A tryptophan, with its broad, flat indole ring, sits on a helix of our target, a 5-formyltetrahydrofolate cyclo-ligase from an unclassified actinomycete. We are going to follow a 67-residue helical minibinder modelled against that part of the surface. Everything I say about structure and binding comes from computed predictions, with nothing measured.

Here is the target: MSDETAKRTVADKSEVRARIRQQRHHRQQRNQRDNSDAAITAEVAERVAWWSMVRGAGVVAAFAATADEPATDALLVAIRDNSIRVLLPVIPEDETSQDLQWSPFIDLDDLVPGPHGIRHPVGPTYGPQALAGVDLMIVPALAVDTAGHRLGRGRGYYDRAIAHLRPDVPVIAWVWDDEVLAPGSFRVEDHDAPVTHVCTPRDGLRAAGGEVGQ

And here is the starting binder: MNYTKEQLDKVLSRFIRLFKKNGTWDDPEEREIAKKQIRRVLRDQLGIDDDEELDELVERVIEEGSQ

Predicted starting complex, target first:
């Protein structure tokens, strides 16, 4: 194939990541000026917590959002208020470790800052095998496409974590509305773990793949 | 029973609101799962362990949430 016939190639992951980070920076500036998105994000969070409950979830793996991500504080509280156990990731301080550890969420007031500004509980941590008991996982991403391919920050933490889940456990990407992209917007590799659902503050929760009745 | 009326009303109102927002349940299996989950929350958070009381409260949530 000539270079001319290949000019519509899939964008490099680094270029897409940089674009998304810039979009998030501009969003943070807007949000500092007004009360945008906060109430809608909290409302969709309660809907997702309800969804997890009516699916019979007993344990949910989620995350404590950073300032540039859609907030998860209301989500964590809502899931806990349904008497569902919540596990949060803890990034190991050891430079050689590549796997997230997991710790029970008790209350927002118990969260402490960790590496990369990611808040985590102070209680015990468990290795990735703890994910074998998880009934639903909510994951961060920089972008997701409508087929369920996820673009992460590039360290592979969540691709490896998802591999520990039982089959058929729903995986929800938690992203901003403008971070849901068309398939082919970024390169997908064999080790990339897809999500089953996408959730955004304004458009809500929906299945990846977009089939009728899902 | 070691719960107050205010504690009970808070829990029930939340579930009734969520039922109304999510519409009518058409799937009987999903409905039965939801009933079991609500029952568990009432037991865990309010300390209710009398089965007849739990059944009455779950039915009240379903009836009011279905209006």
């Amino acid at each position: 194939m000539s270079d001319e016939t290949a000019k519509r190639t899939v964008a490099d992951k680094s270029e897409v990541r940089a674009r998304i980070r810039q979009q998030r920076h501009h969003r943070q500036q807007r949000n500092q000026r007004d009360n945008s998105d906060a109430a809608i994000t909290a409302e969709v969070a309660e809907r997702v917590a309800w969804w997890s409950m009516v699916r019979g979830a007993g344990v949910v793996a989620a995350f404590a959002a950073t300032a540039d991500e859609p907030a998860t504080d209301a989500l964590l509280v809502a899931i806990r208020d349904n008497s569902i156990r919540v596990l949060l990731p803890v990034i190991p301080e050891d430079e050689t470790s590549q796997d997230l550890q997991w710790s029970p969420f008790i209350d927002l007031d118990d969260l402490v800052p960790g590496p990369h500004g990611i808040r985590h509980p102070v209680g015990p941590t468990y290795g990735p095998q703890a994910l074998a008991g998880v009934d639903l996982m909510i994951v961060p991403a920089l972008a997701v496409d409508t087929a369920g391919h996820r673009l992460g920050r590039g360290r592979g933490y969540y691709d490896r974590a998802i591999a520990h889940l039982r089959p058929d456990v729903p995986v929800i990407a938690w992203v901003w509305d403008d971070e849901v992209l068309a398939p082919g917007s970024f390169r997908v590799e064999d080790h990339d773990a897809p999500v089953t659902h996408v959730c955004t503050p304004r458009d809500g929760l929906r299945a990846a793949g977009g089939e009728v009745g899902q | 029973m070691n719960y107050t009326k205010e504690q009970l009303d808070k829990v029930l109102s939340r579930f009734i609101r969520l039922f109304k927002k999510n519409g009518t349940w058409d799937d009987p299996e999903e409905r039965e799962i939801a009933k079991k989950q609500i029952r568990r929350v009432l037991r865990d958070q309010l300390g209710i362990d009398d089965d007849e009381e739990l059944d009455e409260l779950v039915e009240r949530v379903i009836e009011e949430g279905s209006q």

The tryptophan is the target's W50, and the binder's first helix surrounds it with F15, L18, F19 and N22. On that same helix, R17 and K21 form salt bridges with target E46 and E43, while R14 hydrogen-bonds to target A78 and N82. The binder's second helix runs past target M53 and V54 toward D81 and S83. Every swap is in the binder, and each variant is compared with the baseline, the best design so far.

When you put R14→F, N22→Q and A34→W into the binder, predicted affinity falls sharply, and the model cannot place the binder reliably. Phenylalanine cannot make R14's hydrogen bonds, and tryptophan is bulky for a spot beside target V54, but these swaps come together, so we cannot blame just one.

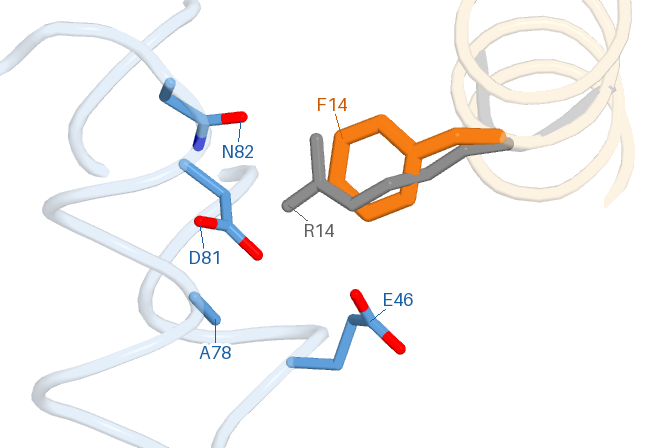
R14→F, overlaid on the baseline pose near target E46, A78, D81 and N82, with the old side chain gray, the new one orange and target residues blue. These views use one predicted model apiece and draw its polar contacts as dashes; the description keeps to bonds found in a majority of the models.

Looking at Q37→H, the computed verdict is strongly unfavorable, again with an uncertain pose. The glutamine on helix 2 hydrogen-bonds to the backbone of target M53 and A57. A shorter, stiffer ring probably cannot reach both.

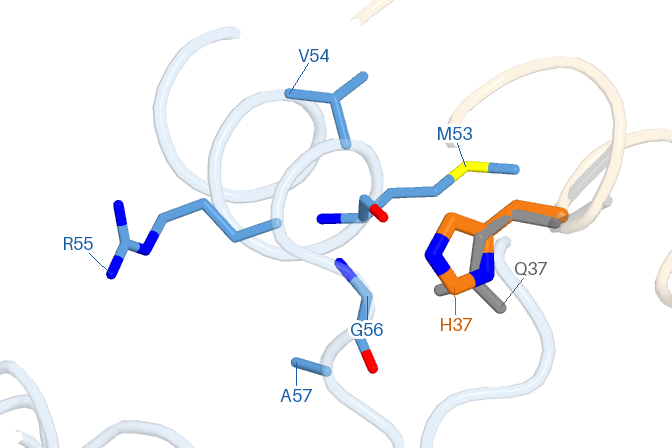
Q37→H, overlaid on the baseline pose beside target M53 through A57.

Q37→Y on the target: probable impairment, and a large one. No dependable pose emerges. Tyrosine gives up the same amide, and its ring may be too big to lie against target M53 and G56.

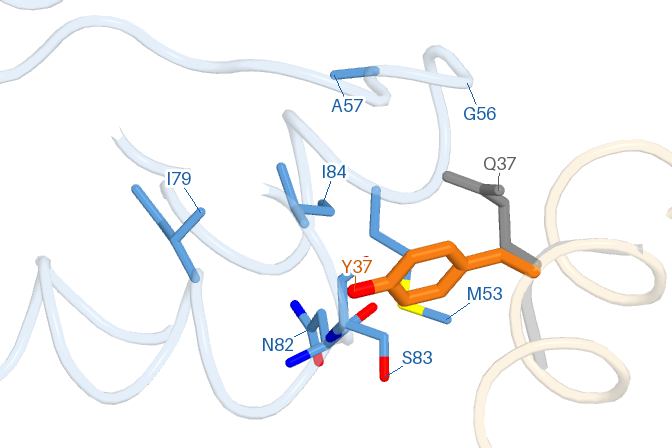
Q37→Y, overlaid on the baseline pose near target M53, G56, A57 and N82.

The predicted grip of the N22→Q, W25→F, D44→N variant loosens. Binder N22 rests on target W50, the loop residue W25 grazes W50 and V54, and D44 just brushes S83. The chemistry is conservative, and without a trustworthy pose the loss goes unexplained.

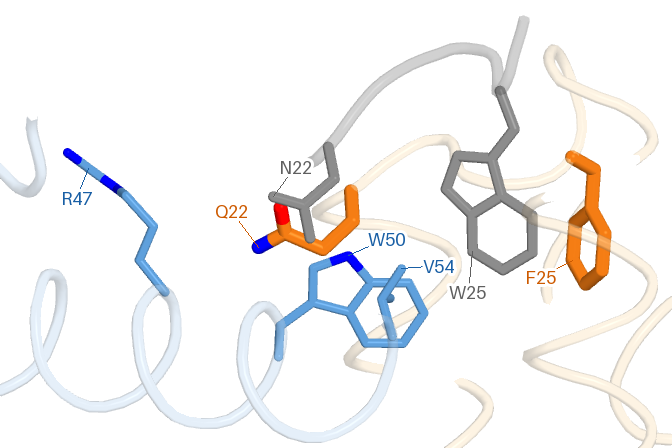
N22→Q and W25→F near target R47, W50 and V54.

When you put in L18→F, N22→R and E30→R, expected affinity drops steeply and the placement is unresolved. The first two positions touch target W50, and the third touches V54. Added positive charge near target R47 might hurt, as might crowding, but we cannot separate them.

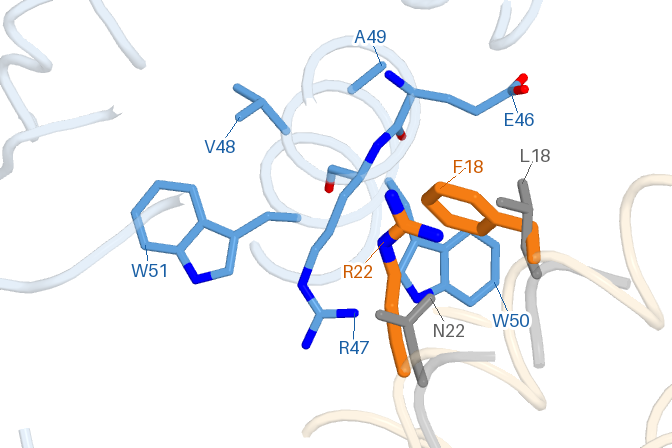
L18→F and N22→R, overlaid on the baseline pose along target E46 through W51.

For R40→G, the predicted verdict is unfavorable, and the pose is unsettled. This helix 2 arginine hydrogen-bonds to the backbone of target N82 and S83. Glycine has no side chain to do that, and it tends to weaken helices.

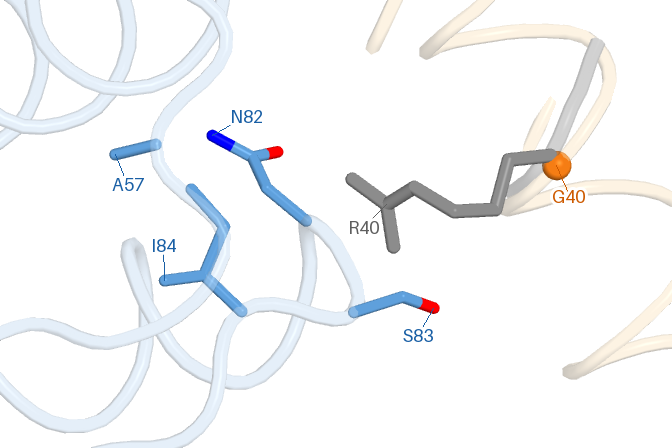
R40→G near target A57, N82, S83 and I84.

N22→G on the target: probable impairment. The model offers no firm placement, but removing the side chain presumably uncovers part of target W50.

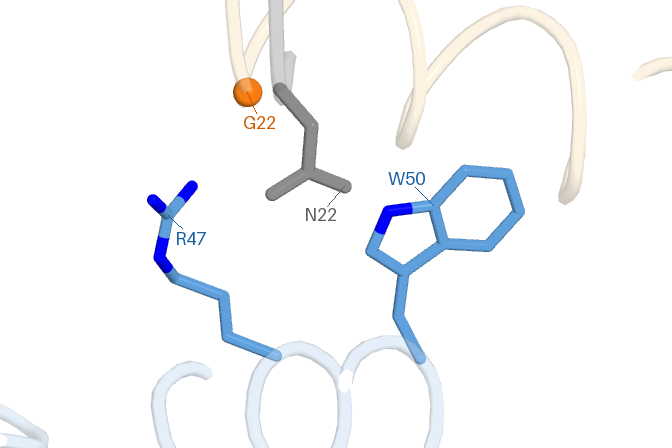
N22→G beside target R47 and W50.

The modelled grip of the N22→F variant tightens greatly. Where asparagine touches only target W50, phenylalanine lies against E46, R47 and W50, and its backbone hydrogen-bonds to W50. The ring probably suits both the indole and the greasy stems of those charged side chains.

Elsewhere, binder K21 gains a salt bridge to target E46, R14 meets D81, and A34 settles against W50, although binder Q37 loses its backbone hydrogen bonds and its contact with G56. This becomes the baseline.

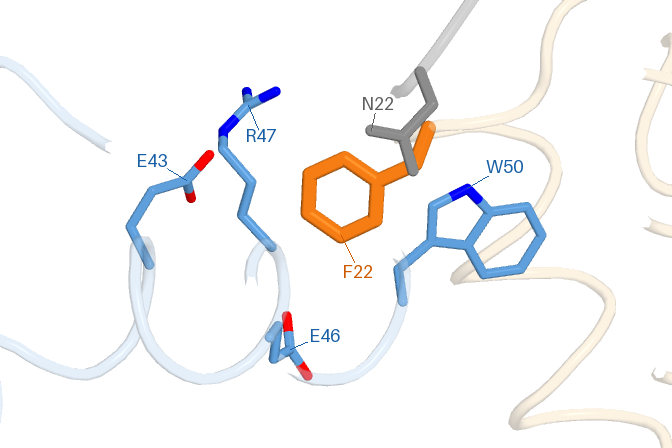
N22→F among target E43, E46, R47 and W50.

When you put Q37→G into that baseline, predicted affinity falls. The glutamine still leans on target M53, and glycine hardly reaches it, which may account for the loss.

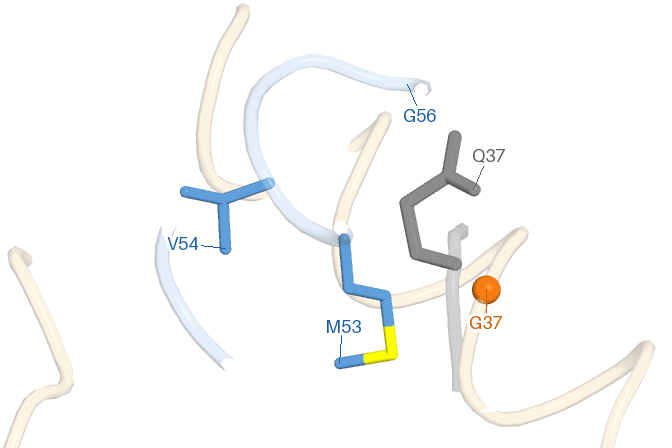
Q37→G beside target M53, V54 and G56.

With L18→P, the computed verdict is heavily unfavorable. Leucine touches target E46 and W50, while proline keeps only W50. Despite some new contacts along helix 2, binder R14 loses its bonds to target A78 and N82, and A34 leaves W50. Proline lacks the backbone NH a helix needs, so it likely distorts helix 1.

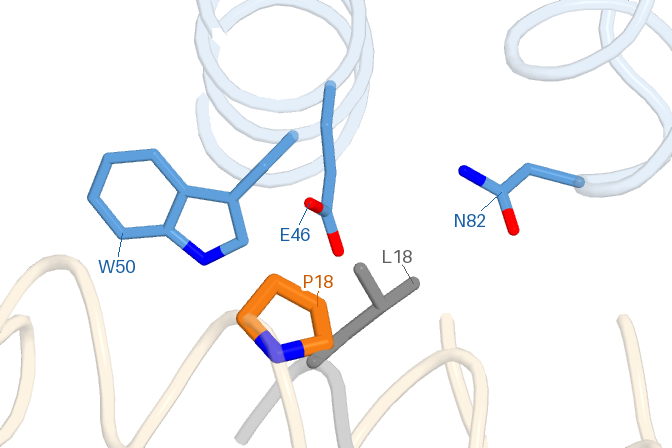
L18→P near target E46, W50 and N82.

F19→V, G23→S and I33→G on the target: probable improvement. Valine still touches target W50, and serine in the loop skims it much as glycine does. Binder position 33 largely lets go of target V54, while Q37 regains G56. Smaller side chains may let the helices settle, but the contacts give no clear reason, and no one swap earns the credit. All three enter the baseline.

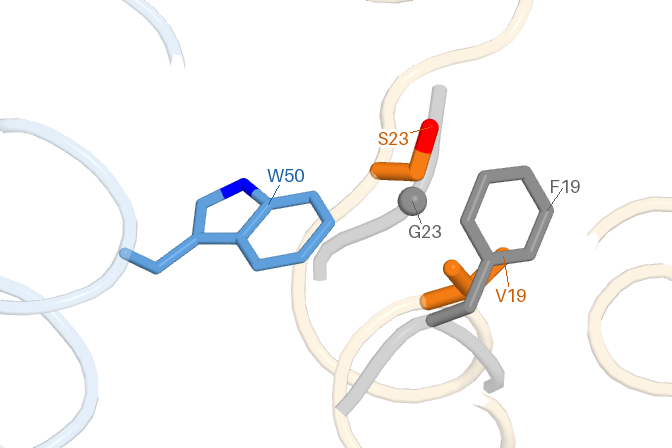
F19→V and G23→S beside target W50.

The predicted grip of the F15→L variant loosens. Phenylalanine on helix 1 reaches target M53, whereas leucine holds no lasting contact, and binder E30 also slips off target V54. Leucine is hydrophobic too, so the missing ingredient is probably the ring's reach.

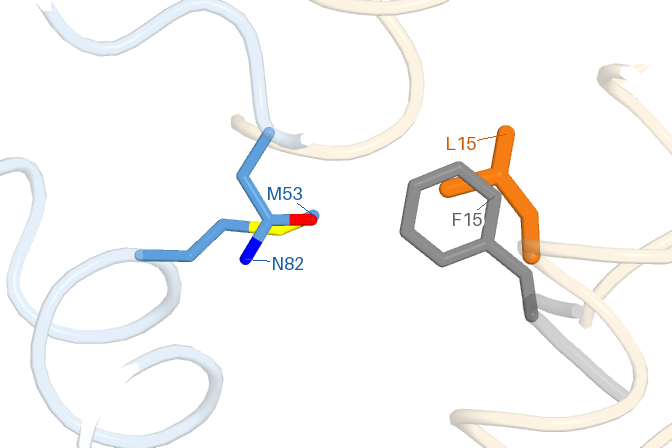
F15→L near target M53 and N82.

When you put Q37→G into the present baseline, predicted affinity rises. Glycine gives up the contact with target G56 and most of that with M53, and binder R40 loses its bond to the backbone of N82. Those losses do not explain a gain. Notice that this same swap hurts before positions 19, 23 and 33 change, so its effect seems to depend on context. We carry it forward.

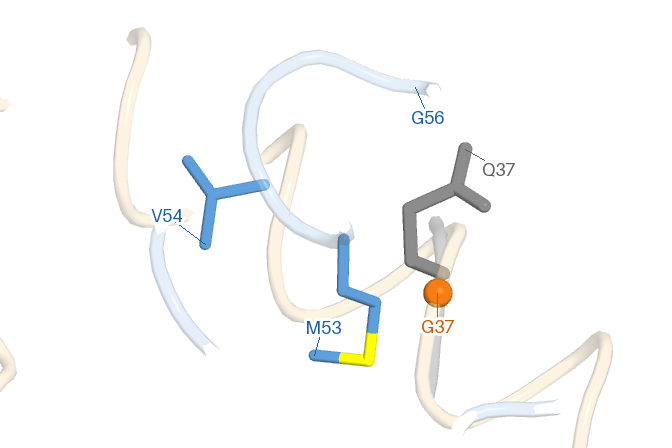
Q37→G in the updated baseline, near target M53, V54 and G56.

Looking at F22→M, G33→N and I38→F, the modelled verdict is strongly unfavorable. Methionine keeps the ring's three partners, asparagine bonds to the backbone of target V54, and the new phenylalanine touches W50 and M53. Yet binder E30 and A34 lose contacts with W50, and R14 with D81. Extra bulk on helix 2 may displace them, though no swap is isolated.

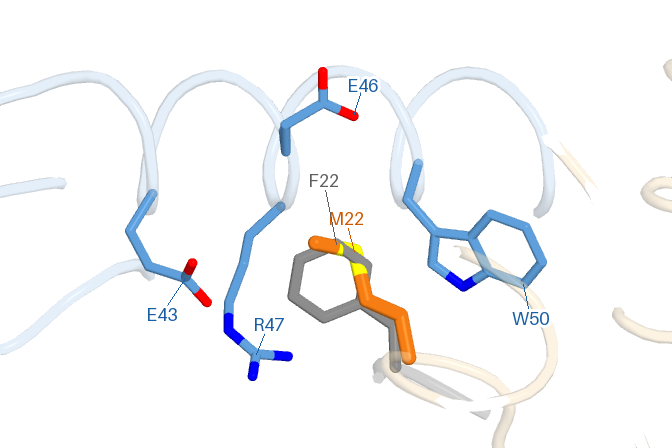
F22→M among target E43, E46, R47 and W50.

R40→Y on the target: probable wash. By now the arginine only grazes target A57, G58 and S83. Tyrosine rests on S83 and binder D44 bonds to that serine, but E30 loses its hydrogen bond to target W50. The exchange seems even, and the baseline stays.

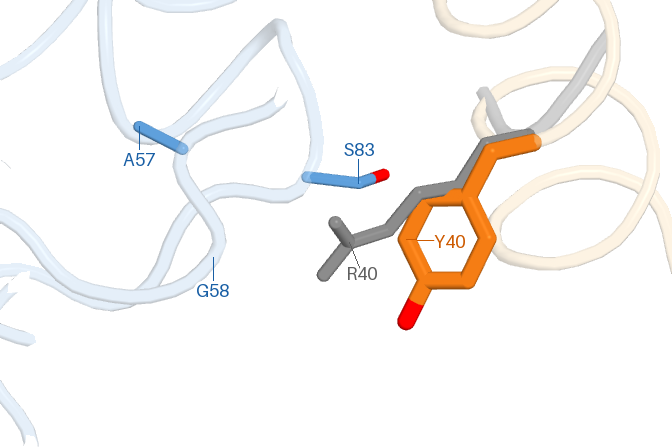
R40→Y near target A57, G58 and S83.

The expected grip of the F15→L, G37→F, E53→Y variant loosens badly. Leucine again misses target M53, while the ring at 37 pushes in against W50 and M53. Binder position 53, on helix 3, stays clear of the target. Binder R14 loses A78 and D81, and V19 loses W50. F15→L hurts alone, so it plausibly contributes.

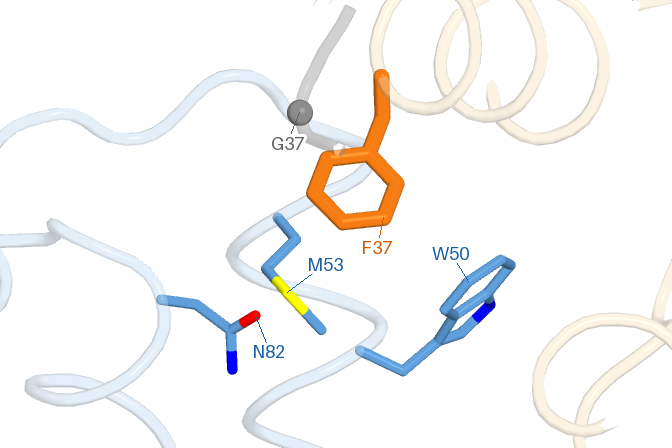
G37→F near target W50, M53 and N82.

When you put in Q45→R, predicted affinity holds. Arginine keeps the bond to the backbone of target D81 and trades the one to S83 for a salt bridge with D81. Binder F15 and D44 gain contacts, while R14 leaves D81 and E30 loses its bond to W50. These seem to cancel, so we keep glutamine.

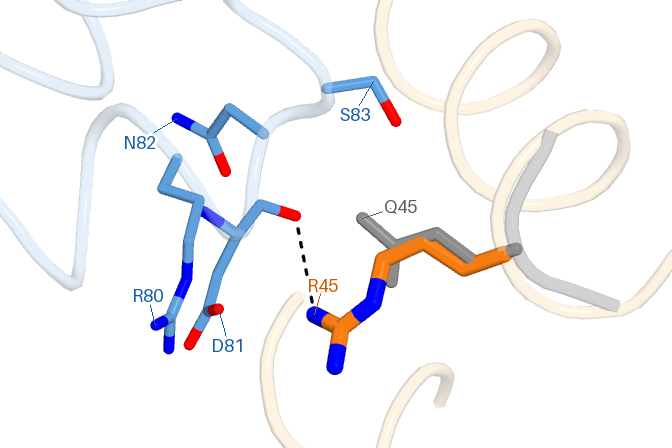
Q45→R beside target R80, D81, N82 and S83.

For G37→F, R40→F and Q45→S, the computed verdict is sharply unfavorable, and the binder shifts position. The ring at 37 meets target M53 and N82, but positions 40 and 45 come away from the target. Binder E30 finds target R47, while F15 loses M53 and R14 loses A78 and D81. Serine may be too short and the ring at 37 too large, but the causes are entangled.

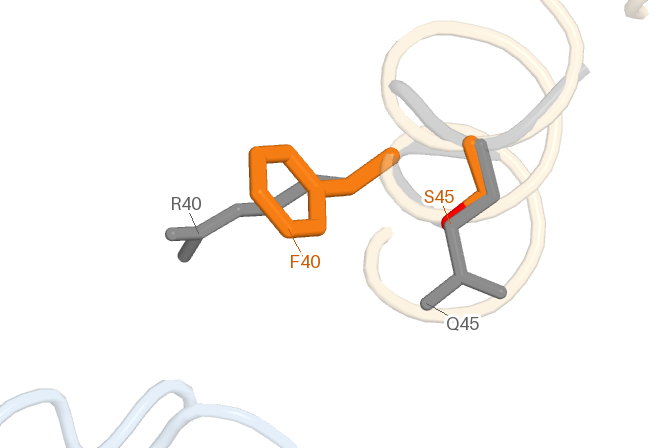
Q45→S and R40→F, with the baseline binder overlaid on the new pose and no target residue near enough to draw.

So the best design carries F19→V, N22→F, G23→S, I33→G and Q37→G. It is predicted to bind far better than the start, and its modelled interface is a confident one.

Here is its sequence: MNYTKEQLDKVLSRFIRLVKKFSTWDDPEEREGAKKGIRRVLRDQLGIDDDEELDELVERVIEEGSQ

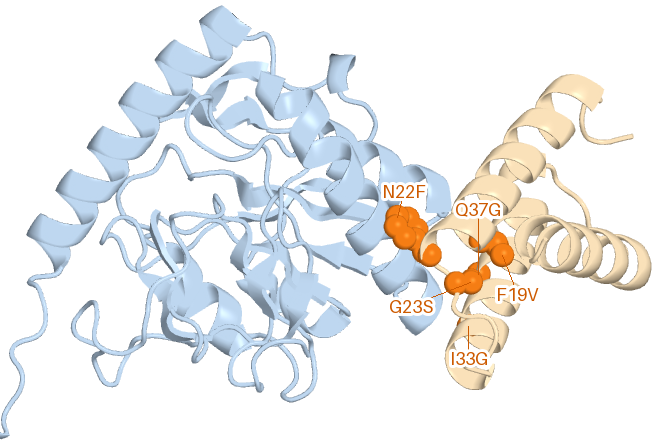
The final complex, with the target pale blue, the binder pale orange and the side chains that differ from the start as orange spheres.

What does this target want? The predictions favor a nonpolar collar around its W50, made of binder L18, V19, A34 and above all a phenylalanine at 22, with E30 adding a hydrogen bond. They favor a second phenylalanine at 15 to reach target M53. At the edges, the preferred design keeps binder R17 and K21 against target E46 and E43, R14 against A78, D81 and N82, and V41 against N82. Position 45 takes a long polar side chain, glutamine or arginine, facing target D81, and position 40 accepts tyrosine once its hydrogen bonds are gone.

The predictions argue against proline at binder position 18, leucine at 15, glycine at 22 and rings at 37. They favor glycine at 37 only alongside the changes at 19, 23 and 33, so judge each swap in the design that will carry it.